# Refining an antibody Fv against an Lrp/AsnC regulator

The binder covers a patch of helices and adjoining loops on an Lrp/AsnC family transcriptional regulator from Pseudomonadota. This surface mixes charged and polar side chains with a few hydrophobic ones.

Target sequence: MDEFDLKILRLLQRDSTLSVDALAEEVGLSRNACWRRVKLLEGSGVILGRRALLDPEALGCNLMAIVLIRTTGHDTGWREAFQRAVATMPEVVGAYRMTGDLDYMLRVRVADMVAYDRFYKALTSRVQIADISASFVMEFLKDTTELPL

Starting Fv: VH: EVQLQESGPSLVKPSQTLSLTCSVTGDSITKSAWSWIRKFPGNKLEYMGYISDDGSTYYHPSLKSRISITRDTSKNQYYLQLNSVTTEDTATYYCARDFLDYWGQGTSVTVSS VL: DIVLTQSPATLSVTPGDSVSLSCRASQSIGDDLHWYQQKSHESPRLLIKYATTSLSGIPSRFSGSGSGTDFTLSINSVETEDFGMYFCQQDLITPATFGGGTKLEIK

A model of the two together, with the target as the first chain:
Amino acid sequence: MDEFDLKILRLLQRDSTLSVDALAEEVGLSRNACWRRVKLLEGSGVILGRRALLDPEALGCNLMAIVLIRTTGHDTGWREAFQRAVATMPEVVGAYRMTGDLDYMLRVRVADMVAYDRFYKALTSRVQIADISASFVMEFLKDTTELPL
Amino acid sequence: EVQLQESGPSLVKPSQTLSLTCSVTGDSITKSAWSWIRKFPGNKLEYMGYISDDGSTYYHPSLKSRISITRDTSKNQYYLQLNSVTTEDTATYYCARDFLDYWGQGTSVTVSS
Amino acid sequence: DIVLTQSPATLSVTPGDSVSLSCRASQSIGDDLHWYQQKSHESPRLLIKYATTSLSGIPSRFSGSGSGTDFTLSINSVETEDFGMYFCQQDLITPATFGGGTKLEIK
């Protein structure tokens, strides 16, 4: 990983639609050198993929809930059920196991409170949860996928 | 299976424009970048420029004021135009695919009055 | 512009000899160094890309080594069809540049 690679990554994470020629010009490489480096970064798994960013409000997913979970147990059966639930529930756009007083945090996208309630009922029917709380996001101050390179 | 063939005049007078055609078979010119390279007497090779898959171009800085590379995707051909030639432009001109893995046979061009 | 200096300018050998051709870059180009062969009345032929990677169909007697600024093309047991010009080329930084060439000729 050298300075050319880092410059490529900085540019691509902000605009992945750049042509190889445009990217090469910006980083100061030839087209072919730039193309090769991008392919190596993709092949090594440094670039995980390319995806469009979507407007949640335009698509009826404008409500975000931060869901905090404490479980009564961590046995293998519970963990498998929980993992299966979050993997198959499209409303869950992030799921994290945490250190500290609470066990898990979910980022949940739904259209409204009625849809959240349906999600809540579906989740709690699949896994037993000791404590669950939801905080709803009122304002997005910063929400980026960019890494600090 | 990719083949490139240069064509054009073998003699051009000073101050005129050199125009060459590269005909490509076995590949679509919209899938790659396509280059022009020349070899001077004395075996010096110079990379002149390319036209990219999206039609954008790159030109060697020493040629930038005189060179144009264009294409016709319906004919699967791309072109070199070099304006205001001098005897120093006498060379063998090659077309090549972007990683220089396929080259044409070359066409000898003499600039002389 | 990155200058590539090839040495020697001419290398006279007998078939069966093993030889090394040198290419030195004016600044580091990592591994972005490529080797071409050009026989009389033919177009250049890419032998080695990225310093060490042989193209399909290139005889195994050709090998490339080096990185950074110093690069070598080695020909193990030269054959009569190997005589001709050899060029190195960098394509890390535009403009792409070629070395001045090494002529491999029969002694």

All structures and outcomes here are computed, not measured. Numbering is sequential along each chain, and binder residues are labelled VH or VL. Each round modifies the working design, the best so far, and its replacements are discarded unless stated otherwise.

## Round 1

VH D53N and VL L92Y come first. VH D53, in CDR-H2, forms a salt bridge with target R31 but lies near the like-charged target D21. VL L92, in CDR-L3, packs against target L29 and makes a backbone hydrogen bond to target S30.

Following these replacements, the binder is predicted to bind much more weakly. The backbone bond survives, but the salt bridge and L29 packing disappear. Either loss could outweigh the relief of charge repulsion.

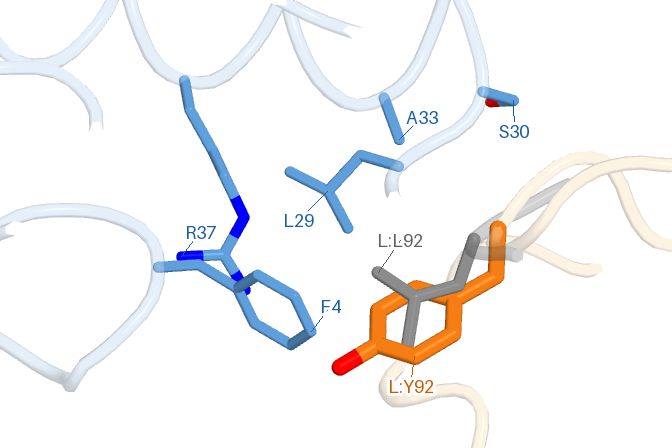
VL L92Y beside target F4, L29 and S30, with the old side chain gray, the new one orange and target residues blue. These views use one predicted model apiece and draw its polar contacts as dashes; the text follows the consensus of the predictions, so the two can differ.

## Round 2

This round combines VH Y50F, VH F99V and VL L92F. VH Y50 hydrogen-bonds to target D21 and lies against R31; VH F99, in CDR-H3, rests on target N32 and W35; VL L92 meets target L29.

The variant's predicted engagement likely fades sharply. No reliable complex emerges, so the cause is unclear, though valine offers much less packing surface than phenylalanine.

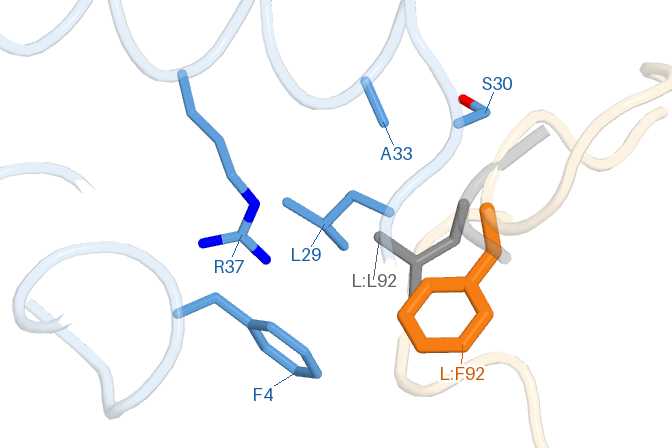
VL L92F near target F4, L29 and S30.

## Round 3

Next come VH D54F, VH D98L and VL I93L. VH D54 sits near target D21, while VH D98 pairs with target R31 and bonds to N32 through a backbone contact. VL I93 grazes target F4 and G28 through S30.

With these engineered in, the target is expected to find the binder a far looser partner. Its placement is uncertain. Exchanging two acids for hydrophobic groups may suit this polar region poorly.

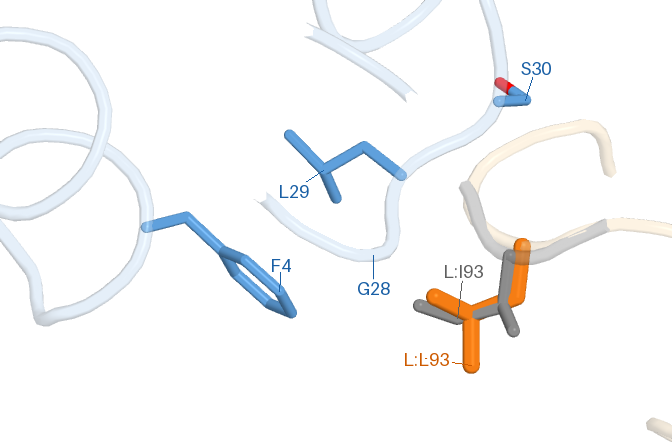
VL I93L near target F4, G28, L29 and S30.

## Round 4

VH S52Y joins VL L92Y and VL T94Q. VH S52 hydrogen-bonds to target D21 and R31, VL L92 contacts target L29, and VL T94 skims L29 and S30.

This variant is predicted to bind far less tightly than the working design. The model settles on no dependable arrangement. All three side chains grow, making crowding a possible cause.

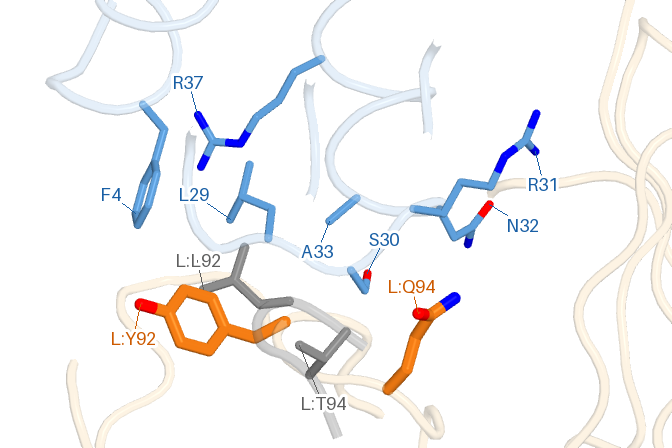
VL L92Y and T94Q near target L29, S30 and N32.

## Round 5

The replacements are VH Y50Q, VL D31S and VL L92N. VH Y50 spans target D21 and R31, VL D31 in CDR-L1 pairs with target R36, and VL L92 covers target L29.

Predicted binding is much weaker afterward, with no trustworthy geometry. Losing a charge partner and hydrophobic surface together may be responsible.

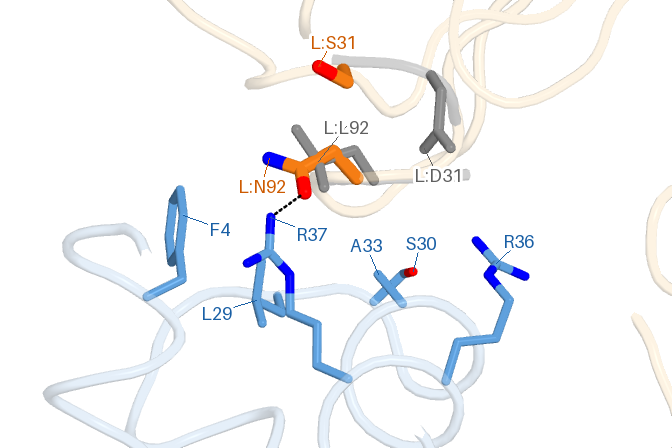
VL L92N and D31S near target L29, S30 and R36.

## Round 6

VL T94N changes a CDR-L3 threonine that only brushes target L29 and S30.

The variant's computed engagement likely intensifies, and it becomes the working design. Asparagine now packs against target S30, suggesting that its slightly longer polar side chain closes a gap.

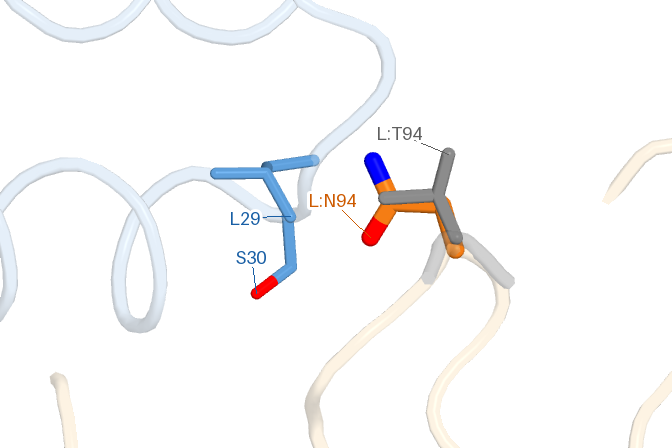
VL T94N beside target L29 and S30.

## Round 7

VH Y50K, VH F99M and VL L92D alter the residues resting on target R31, N32/W35 and L29, respectively.

If these are introduced, the target is predicted to find a much looser partner. The complex is poorly defined. Lysine near an arginine and aspartate near a leucine are both plausible liabilities.

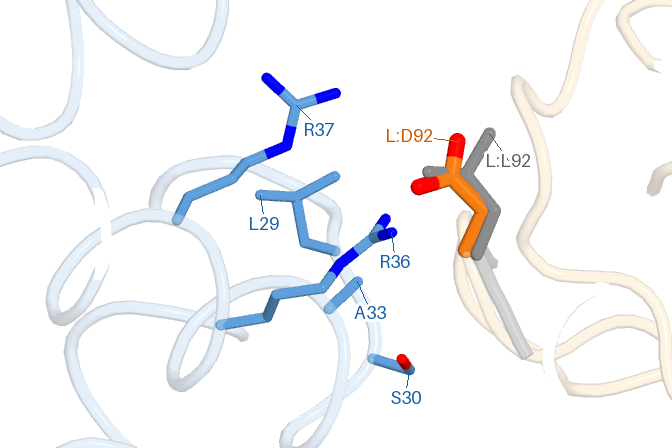
VL L92D near target L29, S30 and R36.

## Round 8

VH S52Q accompanies VL D91Q. VH S52 hydrogen-bonds to target D21 and R31, and VL D91 does so to target S30 and N32.

Together, they are expected to leave binding far weaker than in the working design. No convincing fit is found; longer side chains may overshoot these short polar contacts.

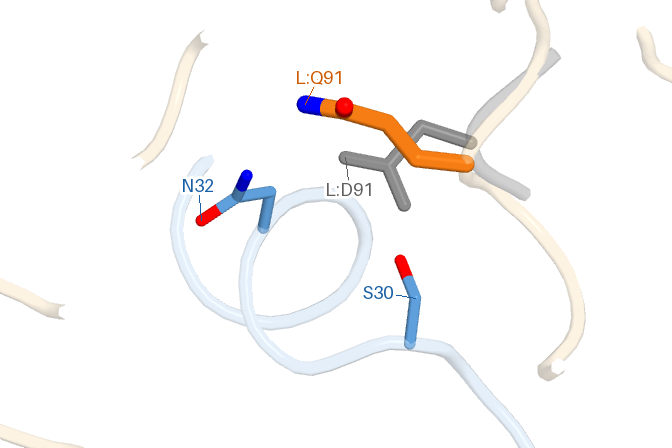
VL D91Q, laid onto the earlier design's pose, beside target S30 and N32.

## Round 9

Here the replacements are VL D31E, VL Y50F and VL L92G. VL D31 pairs with target R36, VL Y50 in CDR-L2 leans on that arginine, and VL L92 touches target L29.

Following them, modelled binding drops steeply, and the binder's position is unresolved. Glycine removes a packing side chain and loosens the backbone, but the two subtler changes could also contribute.

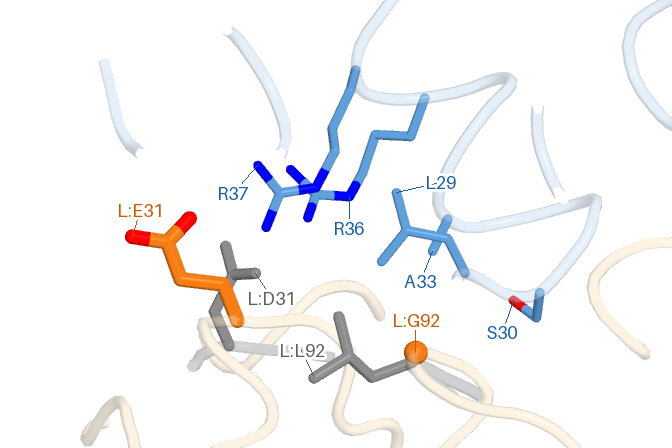
VL L92G and D31E near target L29, S30 and R36.

## Round 10

This round tests VH D53E, VH D98S and VL A96L. Both aspartates form salt bridges with target R31; VL A96 has no steady target contact.

Predicted engagement likely strengthens, so all three enter the working design. VH E53 keeps its salt bridge, while VH S98 gives up the other and adds a hydrogen bond to target N32. VL L96 grazes target S30, and VL D32 gains a salt bridge to target R36, although hydrogen bonds from VH S52 to R31 and VL D91 to S30 lapse. One acidic partner may suffice for R31, but no replacement can be credited alone.

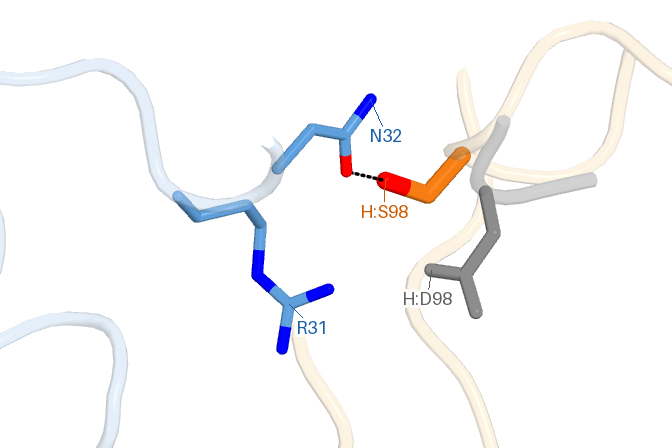
VH D98S beside target R31 and N32.

## Round 11

VH A33M, VH Y50R and VH F99Y are combined. VH A33, in CDR-H1, and VH Y50 flank target R31; VH F99 contacts target N32 and W35.

With these installed, the target is expected to find a far looser partner. VH M33 still meets R31. VH R50 gains a salt bridge to target D21 but brings positive charge beside R31, and VH Y99 loses W35. Repulsion and lost aromatic packing may outweigh the new pairing.

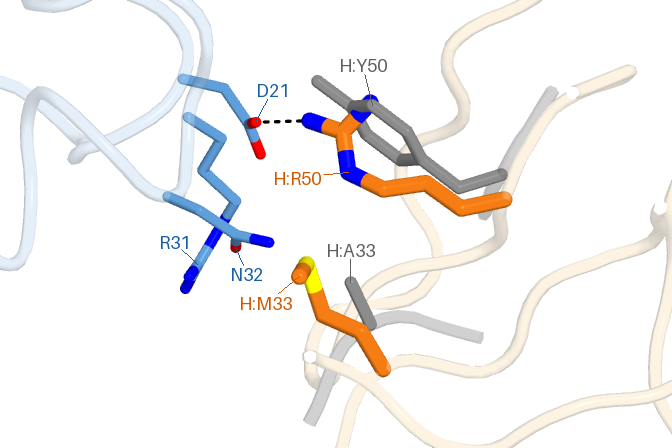
VH Y50R and A33M near target D21, R31 and N32.

## Round 12

VH S56L changes a residue at the fringe of target D21, and VL L92S changes the leucine against target L29.

This pair is predicted to bind less tightly than the working design. VH L56 merely skims target S19 and D21, and VH S52 loses its bond to D21. VL S92 keeps the backbone bond but no longer packs against L29, which may account for part of the decline.

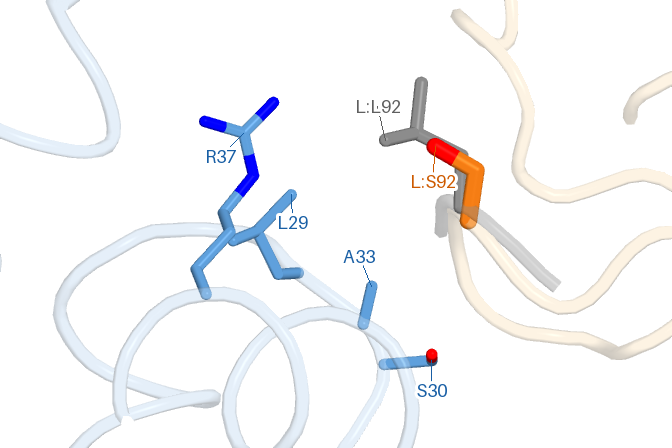
VL L92S near target L29 and S30.

## Round 13

VL Y50M and VL I93Y follow. VL Y50 lies against target R36, whereas VL I93 only lightly touches target G28, L29 and S30.

After these replacements, the binder is predicted to bind more strongly, and both are carried forward. Methionine maintains the R36 contact, while the new tyrosine packs against target F4 and L29. Covering this hydrophobic pair is a plausible explanation, though neither change is tested alone.

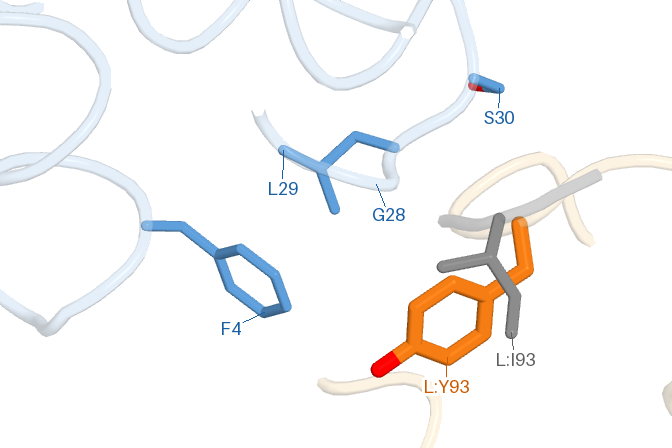
VL I93Y beside target F4, G28, L29 and S30.

## Round 14

VH S98Y replaces a serine that now hydrogen-bonds to both target R31 and N32.

The variant's modelled engagement likely fades. Tyrosine packs against both residues and retains the backbone bond to N32, but the other hydrogen bonds vanish. Close polar bonding appears more valuable here than bulk.

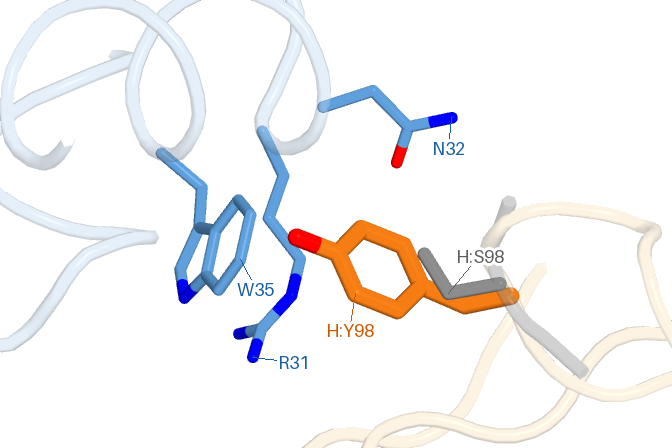
VH S98Y beside target R31, N32 and W35.

## Round 15

VH Y50N replaces the tyrosine that bonds to target D21 and lies against R31.

If it is introduced, the target is predicted to find an essentially unchanged partner, so tyrosine stays. Asparagine hardly reaches R31, but VH S52 regains its hydrogen bond to that arginine, perhaps compensating. The ring therefore seems dispensable in this design.

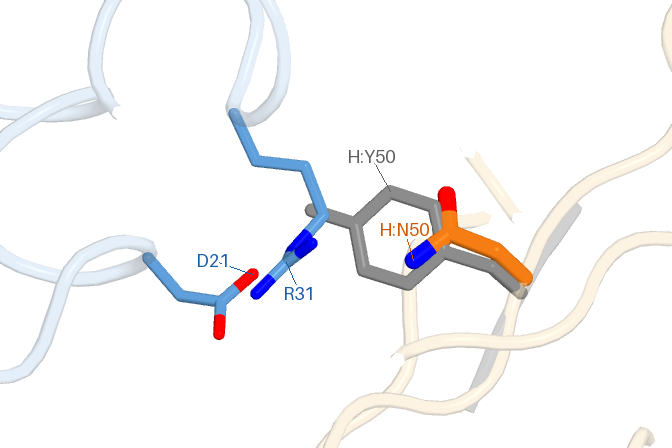
VH Y50N near target D21 and R31.

## Round 16

VL L92M changes the leucine that packs against target L29 and makes a backbone bond to S30.

Taken alone, it is predicted to bind about as tightly as the working design, which keeps leucine. Methionine preserves both contacts and also reaches target F4. A flexible hydrophobic side chain seems to serve equally well.

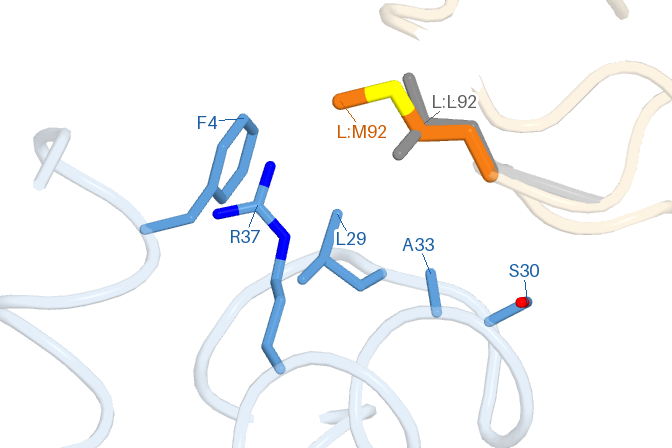
VL L92M beside target F4, L29 and S30.

## Round 17

VH A33E and VH S52R replace small residues contacting target R31 and D21, respectively.

Following these replacements, predicted binding is much weaker. Each forms a salt bridge with that partner, but VH E33 also approaches the acidic D21. Meanwhile, VH E53 and S98 lose their bonds to R31. The larger charged groups apparently disrupt an existing network.

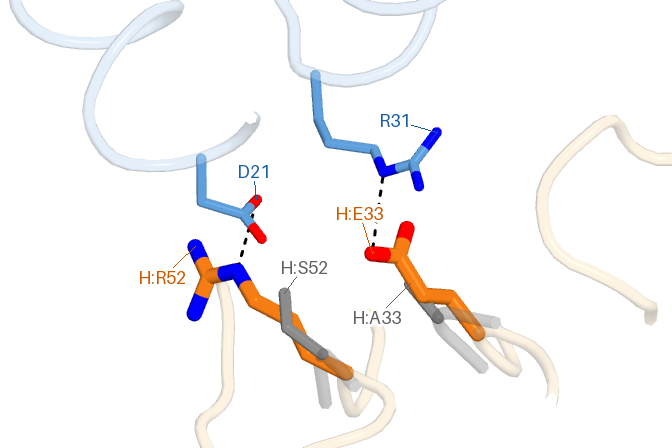
VH A33E and S52R near target D21 and R31.

## What this target wants from a binder

The best design carries VH D53E and D98S with VL Y50M, I93Y, T94N and A96L. It is predicted to bind far better than the starting Fv, through a confidently modelled interface.

Final Fv: VH: EVQLQESGPSLVKPSQTLSLTCSVTGDSITKSAWSWIRKFPGNKLEYMGYISEDGSTYYHPSLKSRISITRDTSKNQYYLQLNSVTTEDTATYYCARSFLDYWGQGTSVTVSS VL: DIVLTQSPATLSVTPGDSVSLSCRASQSIGDDLHWYQQKSHESPRLLIKMATTSLSGIPSRFSGSGSGTDFTLSINSVETEDFGMYFCQQDLYNPLTFGGGTKLEIK

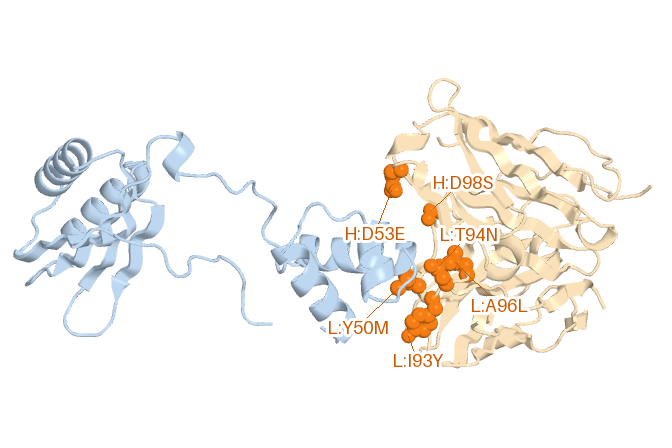
The final complex, with the target pale blue, the binder pale orange and side chains that differ from the start as orange spheres.

Around target D21, R31 and N32, the predictions favor small residues at VH A33, S52 and S98, with an acid at VH 53 to pair with R31. VH 50 accepts tyrosine or asparagine, and VH F99 supplies packing against target N32 and W35.

Target R36 is met by the acidic VL D32 and D91 and the nonpolar VL M50. VL D91, L92 and N94 hold target S30 through backbone bonds and packing. Target F4 and L29 are suited by tyrosine at VL 93 and leucine or methionine at VL 92.

The predictions discourage bulk at VH 98 and, less certainly because those changes come in groups, large or charged residues at VH 33 and 52, positive charge at VH 50, and small, polar or aromatic residues at VL 92. A new salt bridge is no guarantee of a predicted gain when it displaces existing contacts.